The site on the HTH-type transcriptional regulator YtcD posed a problem of mixed chemistry. A helical face rich in arginine and lysine adjoined strands and a loop bearing valine, isoleucine and proline, so a 66-residue minibinder had to accommodate both charged and nonpolar surfaces with its two helices. All structures and binding effects described here were computed, not measured.

Target sequence: MDNIPPNAKKQKYICGIDAALDIIGGKWKAHILYALMDETLRYSQIQPALPRKITQRMLTKELRDLEKSGLVTRTVYPEIPPKVEYSLTDKGRSIMPILDQLCTWGGENITEEIEIICS

Starting binder sequence: SRAAREARKRQIRSDRDKATEDAEDILATYLGKVSDEEARRSGREAIREQIETFRREFREEIAALN

In silico complex, binder last:
């Protein structure tokens, strides 16, 4: 009985929690997803929607990572000057209830001396 | 430590390169959608400015680690 995928000898084991943390982990990804939850935003609108300053370099890299993970889609418009917009995919929307639970748990399980900015 | 600092510098360089790559991909997508020379110049200029911003941010972040 094979409980392992057909190419398991070459495949690195990934627990679902490890995969989730790789996809949404870090300082910025969850906040970007929240910024896009209610509407499509232009690149310049995302930066001020985050709870703290992010460099353009980091924002661009984070958005590309989210796009490659299938959580965010990018649309480039043929306008002058160019317009680039970002929105959640269906997959990106599907993680939001989980992020909500993480946010709730975080708020319930920190000390009173810690300020929560995003909720 | 020296090893942690060098690993951080490598990560910062990798992040800059990825951001530059994405900006160039956006430009390629844009140039595929427009044929007007004013639009093409506008696209090249916008992306050039963005890449220069990435380079400035990189230099500042590396300098902060020294």
């Amino acid at each position: 009985m094979d409980n392992i995928p057909p190419n398991a000898k070459k495949q690195k084991y990934i627990c679902g929690i490890d995969a989730a943390l790789d996809i949404i982990g870090g300082k910025w990804k969850a906040h970007i997803l929240y910024a896009l939850m209610d509407e499509t935003l232009r690149y310049s609108q995302i930066q001020p929607a985050l709870p703290r300053k992010i460099t353009q370099r980091m924002l661009t890299k984070e958005l590309r990572d989210l796009e490659k993970s299938g959580l965010v889609t990018r649309t480039v418009y043929p306008e002058i000057p160019p317009k680039v917009e970002y929105s959640l995919t269906d997959k990106g929307r599907s993680i939001m209830p989980i992020l909500d639970q993480l946010c709730t748990w975080g708020g319930e399980n920190i000390t009173e001396e810690i300020e929560i900015i995003c909720s | 430590s020296r090893a942690a600092r060098e690993a951080r510098k490598r990560q910062i360089r990798s992040d800059r390169d990825k951001a530059t790559e994405d900006a160039e991909d956006i430009l390629a997508t844009y140039l595929g959608k427009v044929s007007d020379e004013e639009a093409r110049r506008s696209g090249r200029e916008a992306i050039r400015e963005q890449i220069e911003t990435f380079r400035r941010e990189f230099r500042e972040e590396i300098a902060a680690l020294n």

Each mutant was compared with the parent sequence, meaning the best design up to that point.

## Mutant 1: D36S and A46T

In silico, D36S with A46T raised affinity for the target. Binder position 36, in the loop, only grazed target Ile80 before and after, while Thr46 in helix 2 rested against target Pro82 as alanine had. Target Arg64 lost a salt bridge to binder Asp22 and gained a backbone hydrogen bond with binder Lys18. Neither replacement could be credited alone, and both entered the parent sequence.

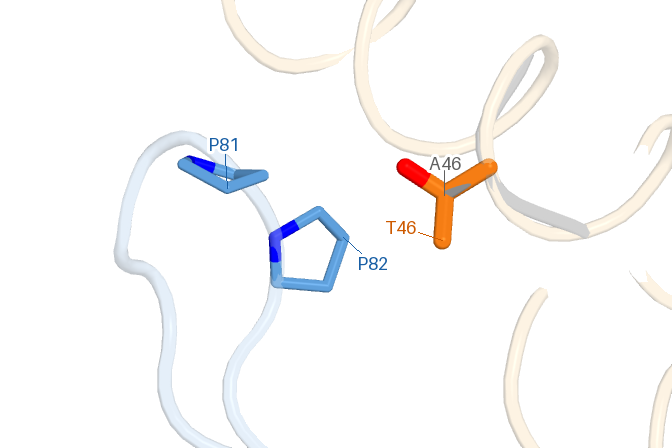
A46T beside target Pro81 and Pro82, with the old side chain gray, the new one orange and target residues blue. Throughout, dashed lines are the polar contacts of just the one model drawn; the text counts only contacts that most of the models share.

## Mutant 2: Y30I

The prediction for Y30I read as a probable large loss in affinity. In binder helix 1, Tyr30 had covered target Val76 through Glu79 and Pro82, and hydrogen-bonded to the Glu79 backbone. Isoleucine retained only Val76 and Pro82, presumably lacking the reach to span this loop.

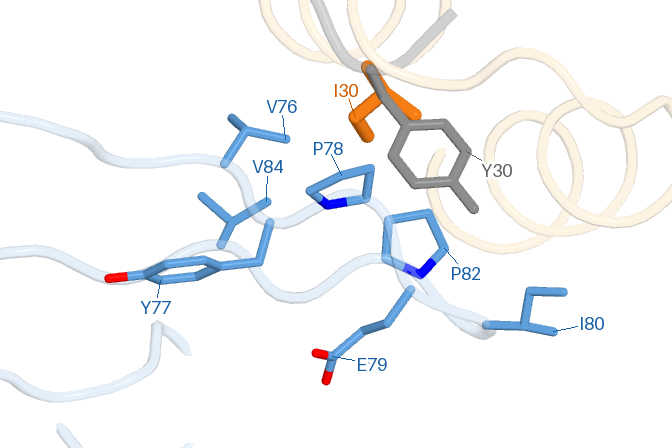
Y30I among target Val76 through Ile80, Pro82 and Val84.

## Mutant 3: E61Q

Per the model, binding after E61Q moved downward relative to the parent sequence. The salt bridge from this helix 2 residue to target Arg57 became a hydrogen bond, and binder Asp15 also lost its bridge to that arginine. Negative charge appeared to suit this region.

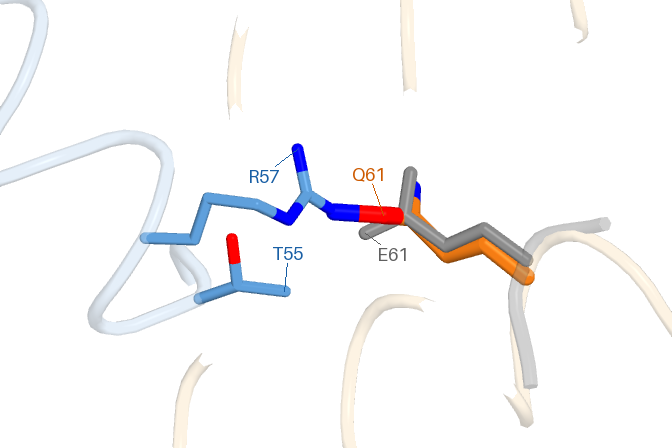
E61Q near target Thr55 and Arg57.

## Mutant 4: I12K

The computed verdict on I12K was greatly worsened binding. Ile12, in binder helix 1, had only brushed target Arg57, and the mutant could not be placed reliably on the target. Repulsion between lysine and arginine was a plausible but unconfirmed cause.

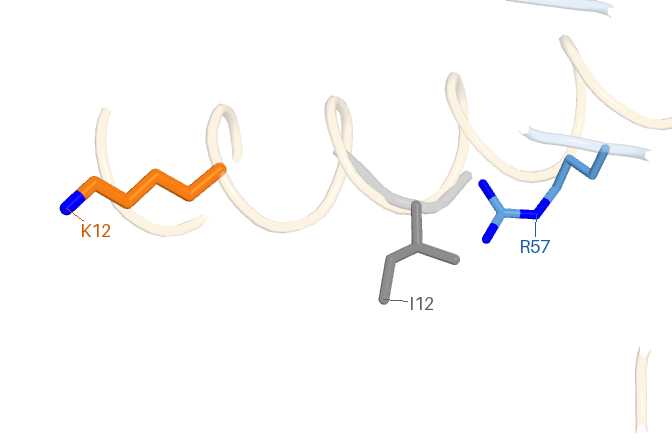
I12K laid onto the parent pose near target Arg57.

## Mutant 5: S42A

In a word, the predicted effect of S42A was neutral. Ser42, in binder helix 2, had skimmed target Ile80, Pro81 and Pro82, and alanine still lightly touched Ile80 and Pro82. The hydroxyl seemed to contribute little, and the parent sequence was retained.

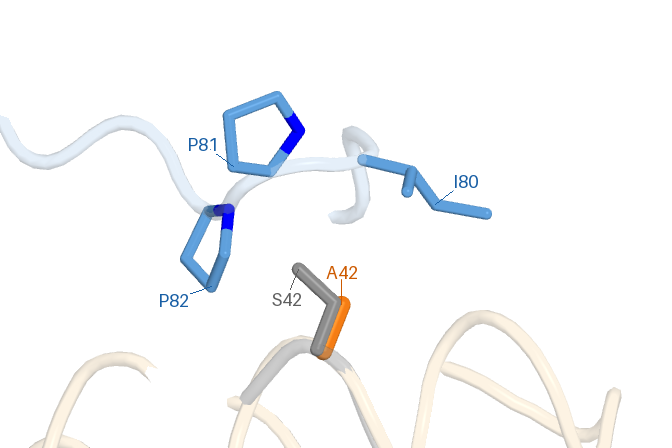
S42A beside target Ile80, Pro81 and Pro82.

## Mutant 6: E21Q and D22R

Under E21Q and D22R, modelled binding was far worse. In binder helix 1, Glu21 had formed a salt bridge with target Arg64, and Asp22 another with target Arg74. No dependable pose emerged. Removing two acids and adding a cation near these arginines was probably unfavorable, although the two replacements could not be separated.

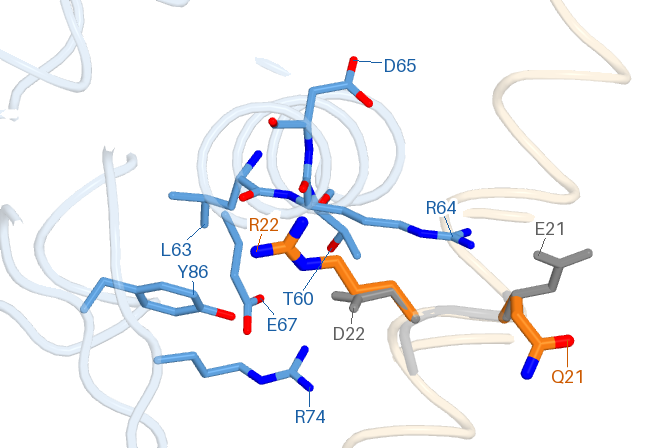
D22R and E21Q laid onto the parent pose near target Thr60, Arg64, Glu67 and Arg74.

## Mutant 7: I26D

In silico, I26D sharply lowered affinity. The aspartate, in binder helix 1, kept isoleucine's contact with target Arg74 and added a salt bridge to it, while target Arg64 exchanged its bonds with binder Lys18 and Glu21 for a bridge to Asp22. The new ion pairs apparently did not repay the loss of nonpolar surface and the cost of desolvating a carboxylate.

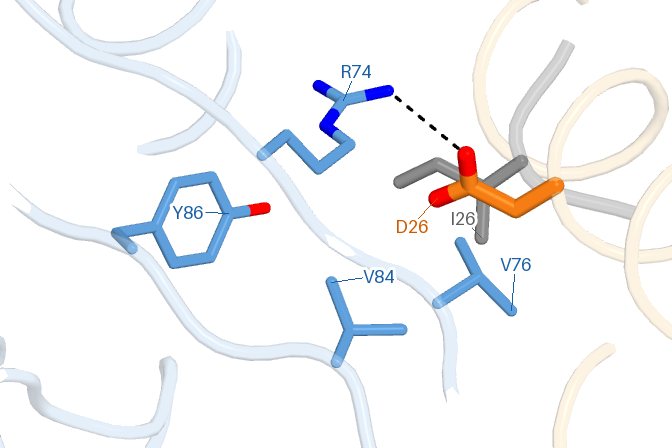
I26D near target Arg74, Val76, Val84 and Tyr86.

## Mutant 8: D22T

The prediction for D22T read as a probable large gain in affinity. Threonine preserved this helix 1 position's packing against target Thr60 and Arg64. It gave up the salt bridge to target Arg74 but removed a negative charge close to target Glu67, a relief that may have outweighed the loss. Elsewhere, binder Asp15 and Lys18 gained packing on target Met58 and Lys61, respectively, while target Arg64 lost its bonds to binder Lys18 and Glu21. The replacement was carried forward.

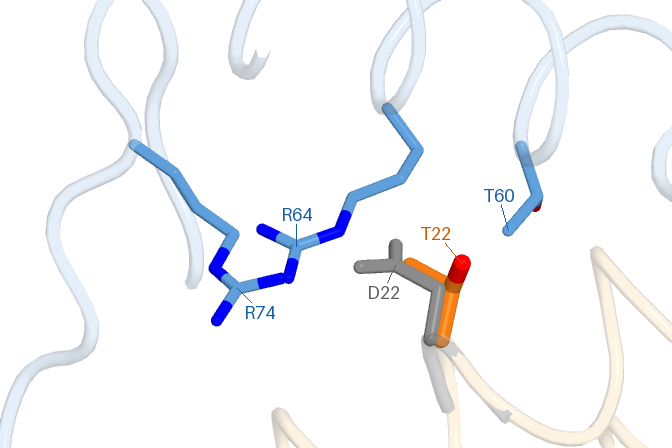
D22T among target Thr60, Arg64 and Arg74.

## Mutant 9: F54W

Per the model, F54W moved binding downward from the new parent sequence. Phe54, in binder helix 2, had lain against target Gln56, Arg57 and Thr60. Tryptophan added packing and a hydrogen bond with target Tyr43 but left Arg57, and several helix 1 contacts shifted. The larger ring may have disturbed the seating of the helices.

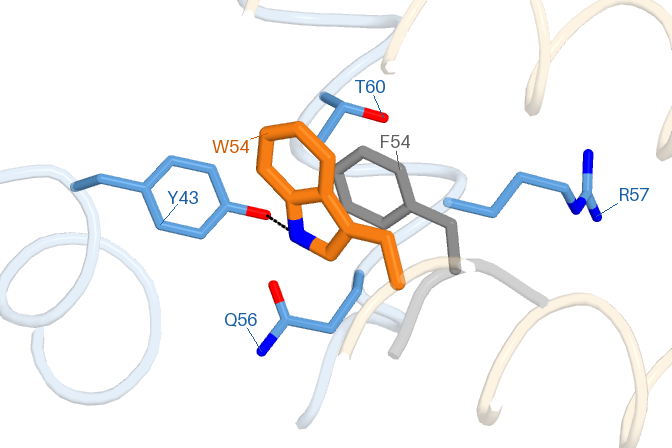
F54W among target Tyr43, Gln56, Arg57 and Thr60.

## Mutant 10: I26L and E57R

For I26L with E57R, the computed verdict was much weaker binding. Binder Ile26 had contacted target Arg74, and binder Glu57, in helix 2, had hydrogen-bonded to the backbone of target Gln56 and Arg57. The mutant's placement was uncertain. An arginine side chain cannot accept such bonds and might have repelled target Arg57, but leucine could also have contributed.

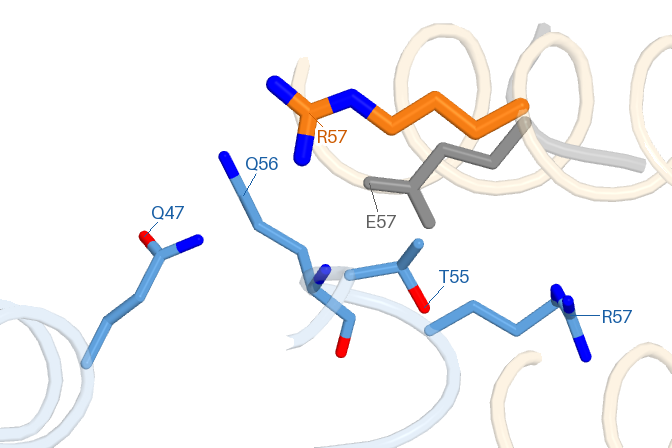
E57R laid onto the parent pose near target Gln47, Thr55, Gln56 and Arg57.

## Mutant 11: T22D and T53R

Put briefly, T22D with T53R was predicted to be far worse. Binder Asp22 regained its bridge to target Arg74, but again approached target Glu67 and lost threonine's packing on Thr60 and Arg64. In helix 2, Arg53 found no stable partner where threonine had met target Gln56. Reversing D22T probably explained at least part of the decline.

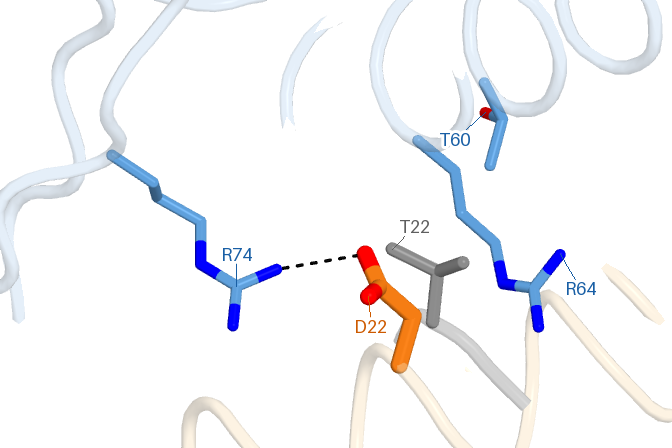
T22D among target Thr60, Arg64 and Arg74.

## Mutant 12: F54W and F58Q

Under F54W and F58Q, predicted binding was far worse, and no reliable complex was obtained. Binder Phe58, in helix 2, had made only glancing contact with target Arg57. Since F54W alone had cost less, glutamine likely added to the damage, though so slight a contact did not explain how.

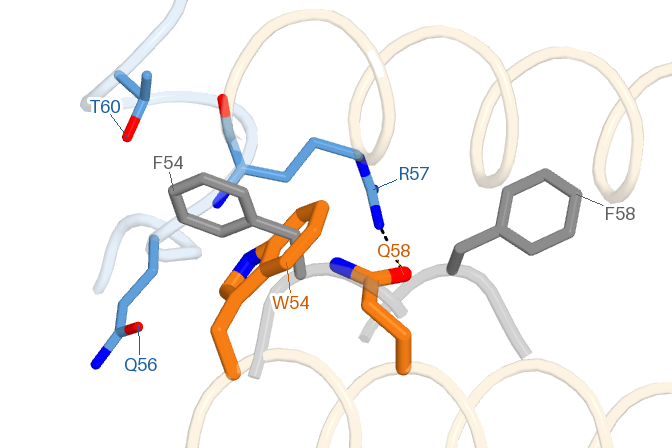
F54W and F58Q near target Gln56, Arg57 and Thr60.

## Mutant 13: E57Q

In silico, E57Q lowered affinity. Binder Gln57 kept glutamate's packing on target Thr55 and its hydrogen bond to the target Arg57 backbone, but lost both packing and backbone bonding with Gln56. A carboxylate, with two accepting oxygens, seemed better suited to these consecutive backbone groups.

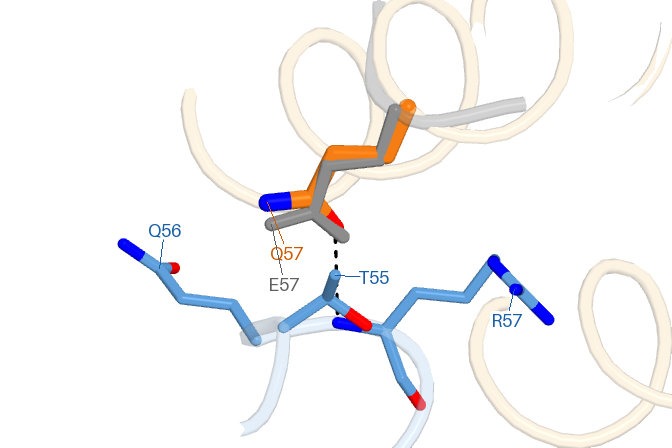
E57Q beside target Thr55, Gln56 and Arg57.

## Mutant 14: E38D

The prediction for E38D suggested no real difference in affinity. Glu38, in binder helix 2, had leaned on target Ile80, which the shorter aspartate scarcely reached. That contact appeared dispensable, and the parent sequence stayed unchanged.

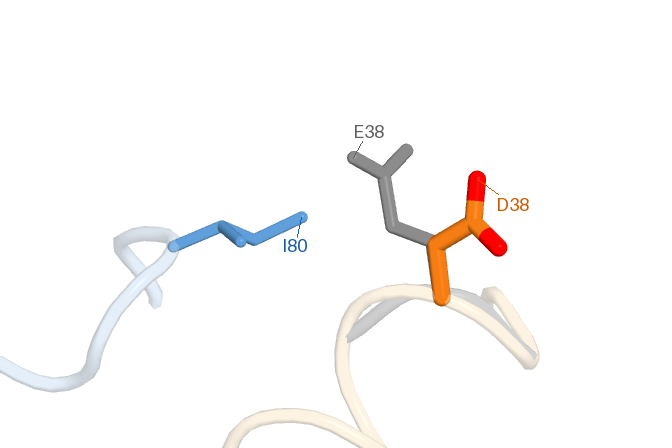
E38D beside target Ile80.

## Mutant 15: I26A

Per the model, binding after I26A moved steeply downward. Binder Ile26 had packed against target Arg74, whereas alanine only grazed Arg74 and Val76. Together with I26D, this suggested a need for nonpolar bulk against the arginine side chain.

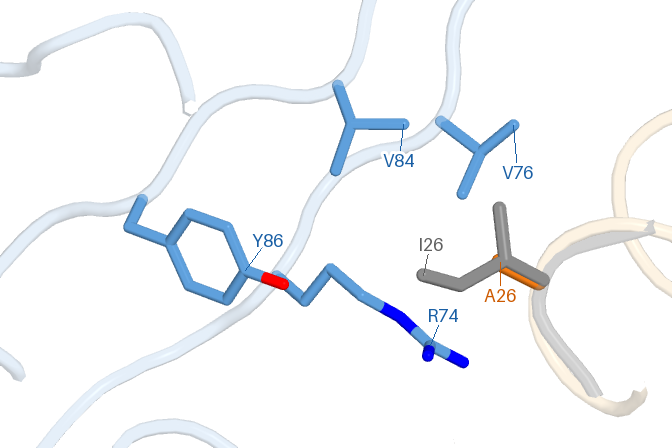
I26A near target Arg74, Val76, Val84 and Tyr86.

## Mutant 16: I26Y and Y30F

The computed verdict on I26Y with Y30F was greatly worsened binding. Binder Tyr26 still met target Arg74. Binder Phe30 retained target Val76, Pro78 and Pro82 but lost Tyr77 and the Glu79 backbone bond, while binder Lys33 lost its bond to the Val76 backbone. The missing hydroxyl, crowding at position 26, or both could have been responsible.

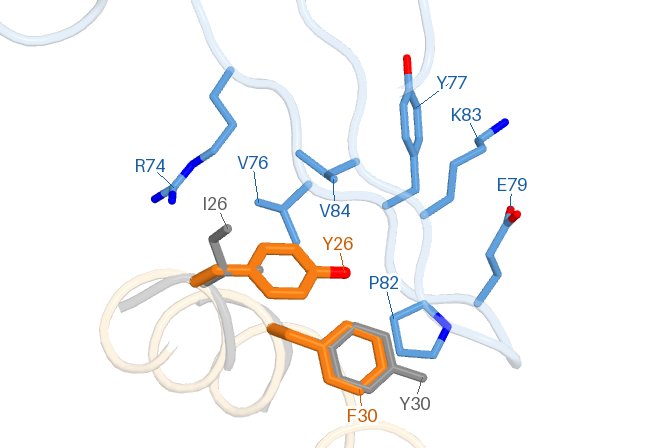
Y30F and I26Y near target Arg74, Val76, Tyr77, Glu79 and Pro82.

## Mutant 17: F54R

In short, F54R was predicted to be far worse. The binder's phenyl ring had rested on target Gln56, Arg57 and Thr60, and the mutant gave no trustworthy pose. Exchanging that ring for a cation beside target Arg57 plausibly combined lost packing with repulsion.

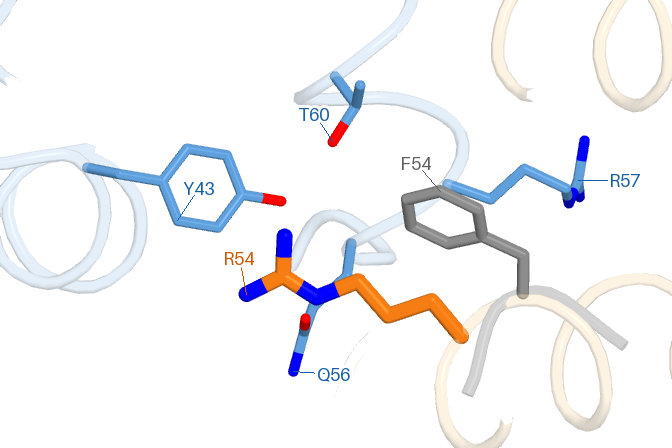
F54R laid onto the parent pose near target Tyr43, Gln56, Arg57 and Thr60.

## The resulting design and the site's preferences

The best design was mutant 8, which carried D22T, D36S and A46T. It was predicted to bind far better than the starting sequence, and its interface was modelled with confidence.

Final binder sequence: SRAAREARKRQIRSDRDKATETAEDILATYLGKVSSEEARRSGRETIREQIETFRREFREEIAALN

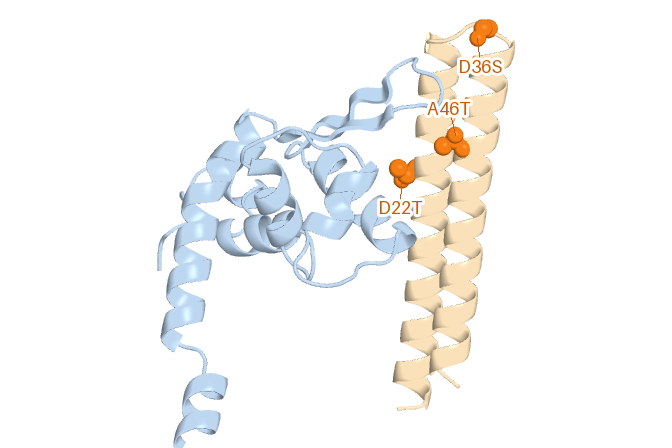
The final complex, with the target pale blue, the binder pale orange and the side chains changed by D22T, D36S and A46T as orange spheres.

The predictions favored three well-fitted packing residues on the binder: isoleucine at position 26 against target Arg74, tyrosine at 30 spanning the target loop and bonding to the Glu79 backbone, and phenylalanine at 54 against target Gln56, Arg57 and Thr60. They preferred glutamate to glutamine at binder positions 57 and 61, which engaged the backbone and side chain of target Arg57, respectively. At binder position 22, near target Glu67, they favored neutral threonine, while positions 38 and 42 tolerated conservative replacements.

The predictions disfavored new positive charge near target Arg57, a small or acidic residue at binder position 26, isoleucine at 30 and a larger ring at 54. Although the site was rich in basic residues, acidic side chains were favored only selectively, and an added salt bridge or hydrogen bond did not by itself improve predicted binding.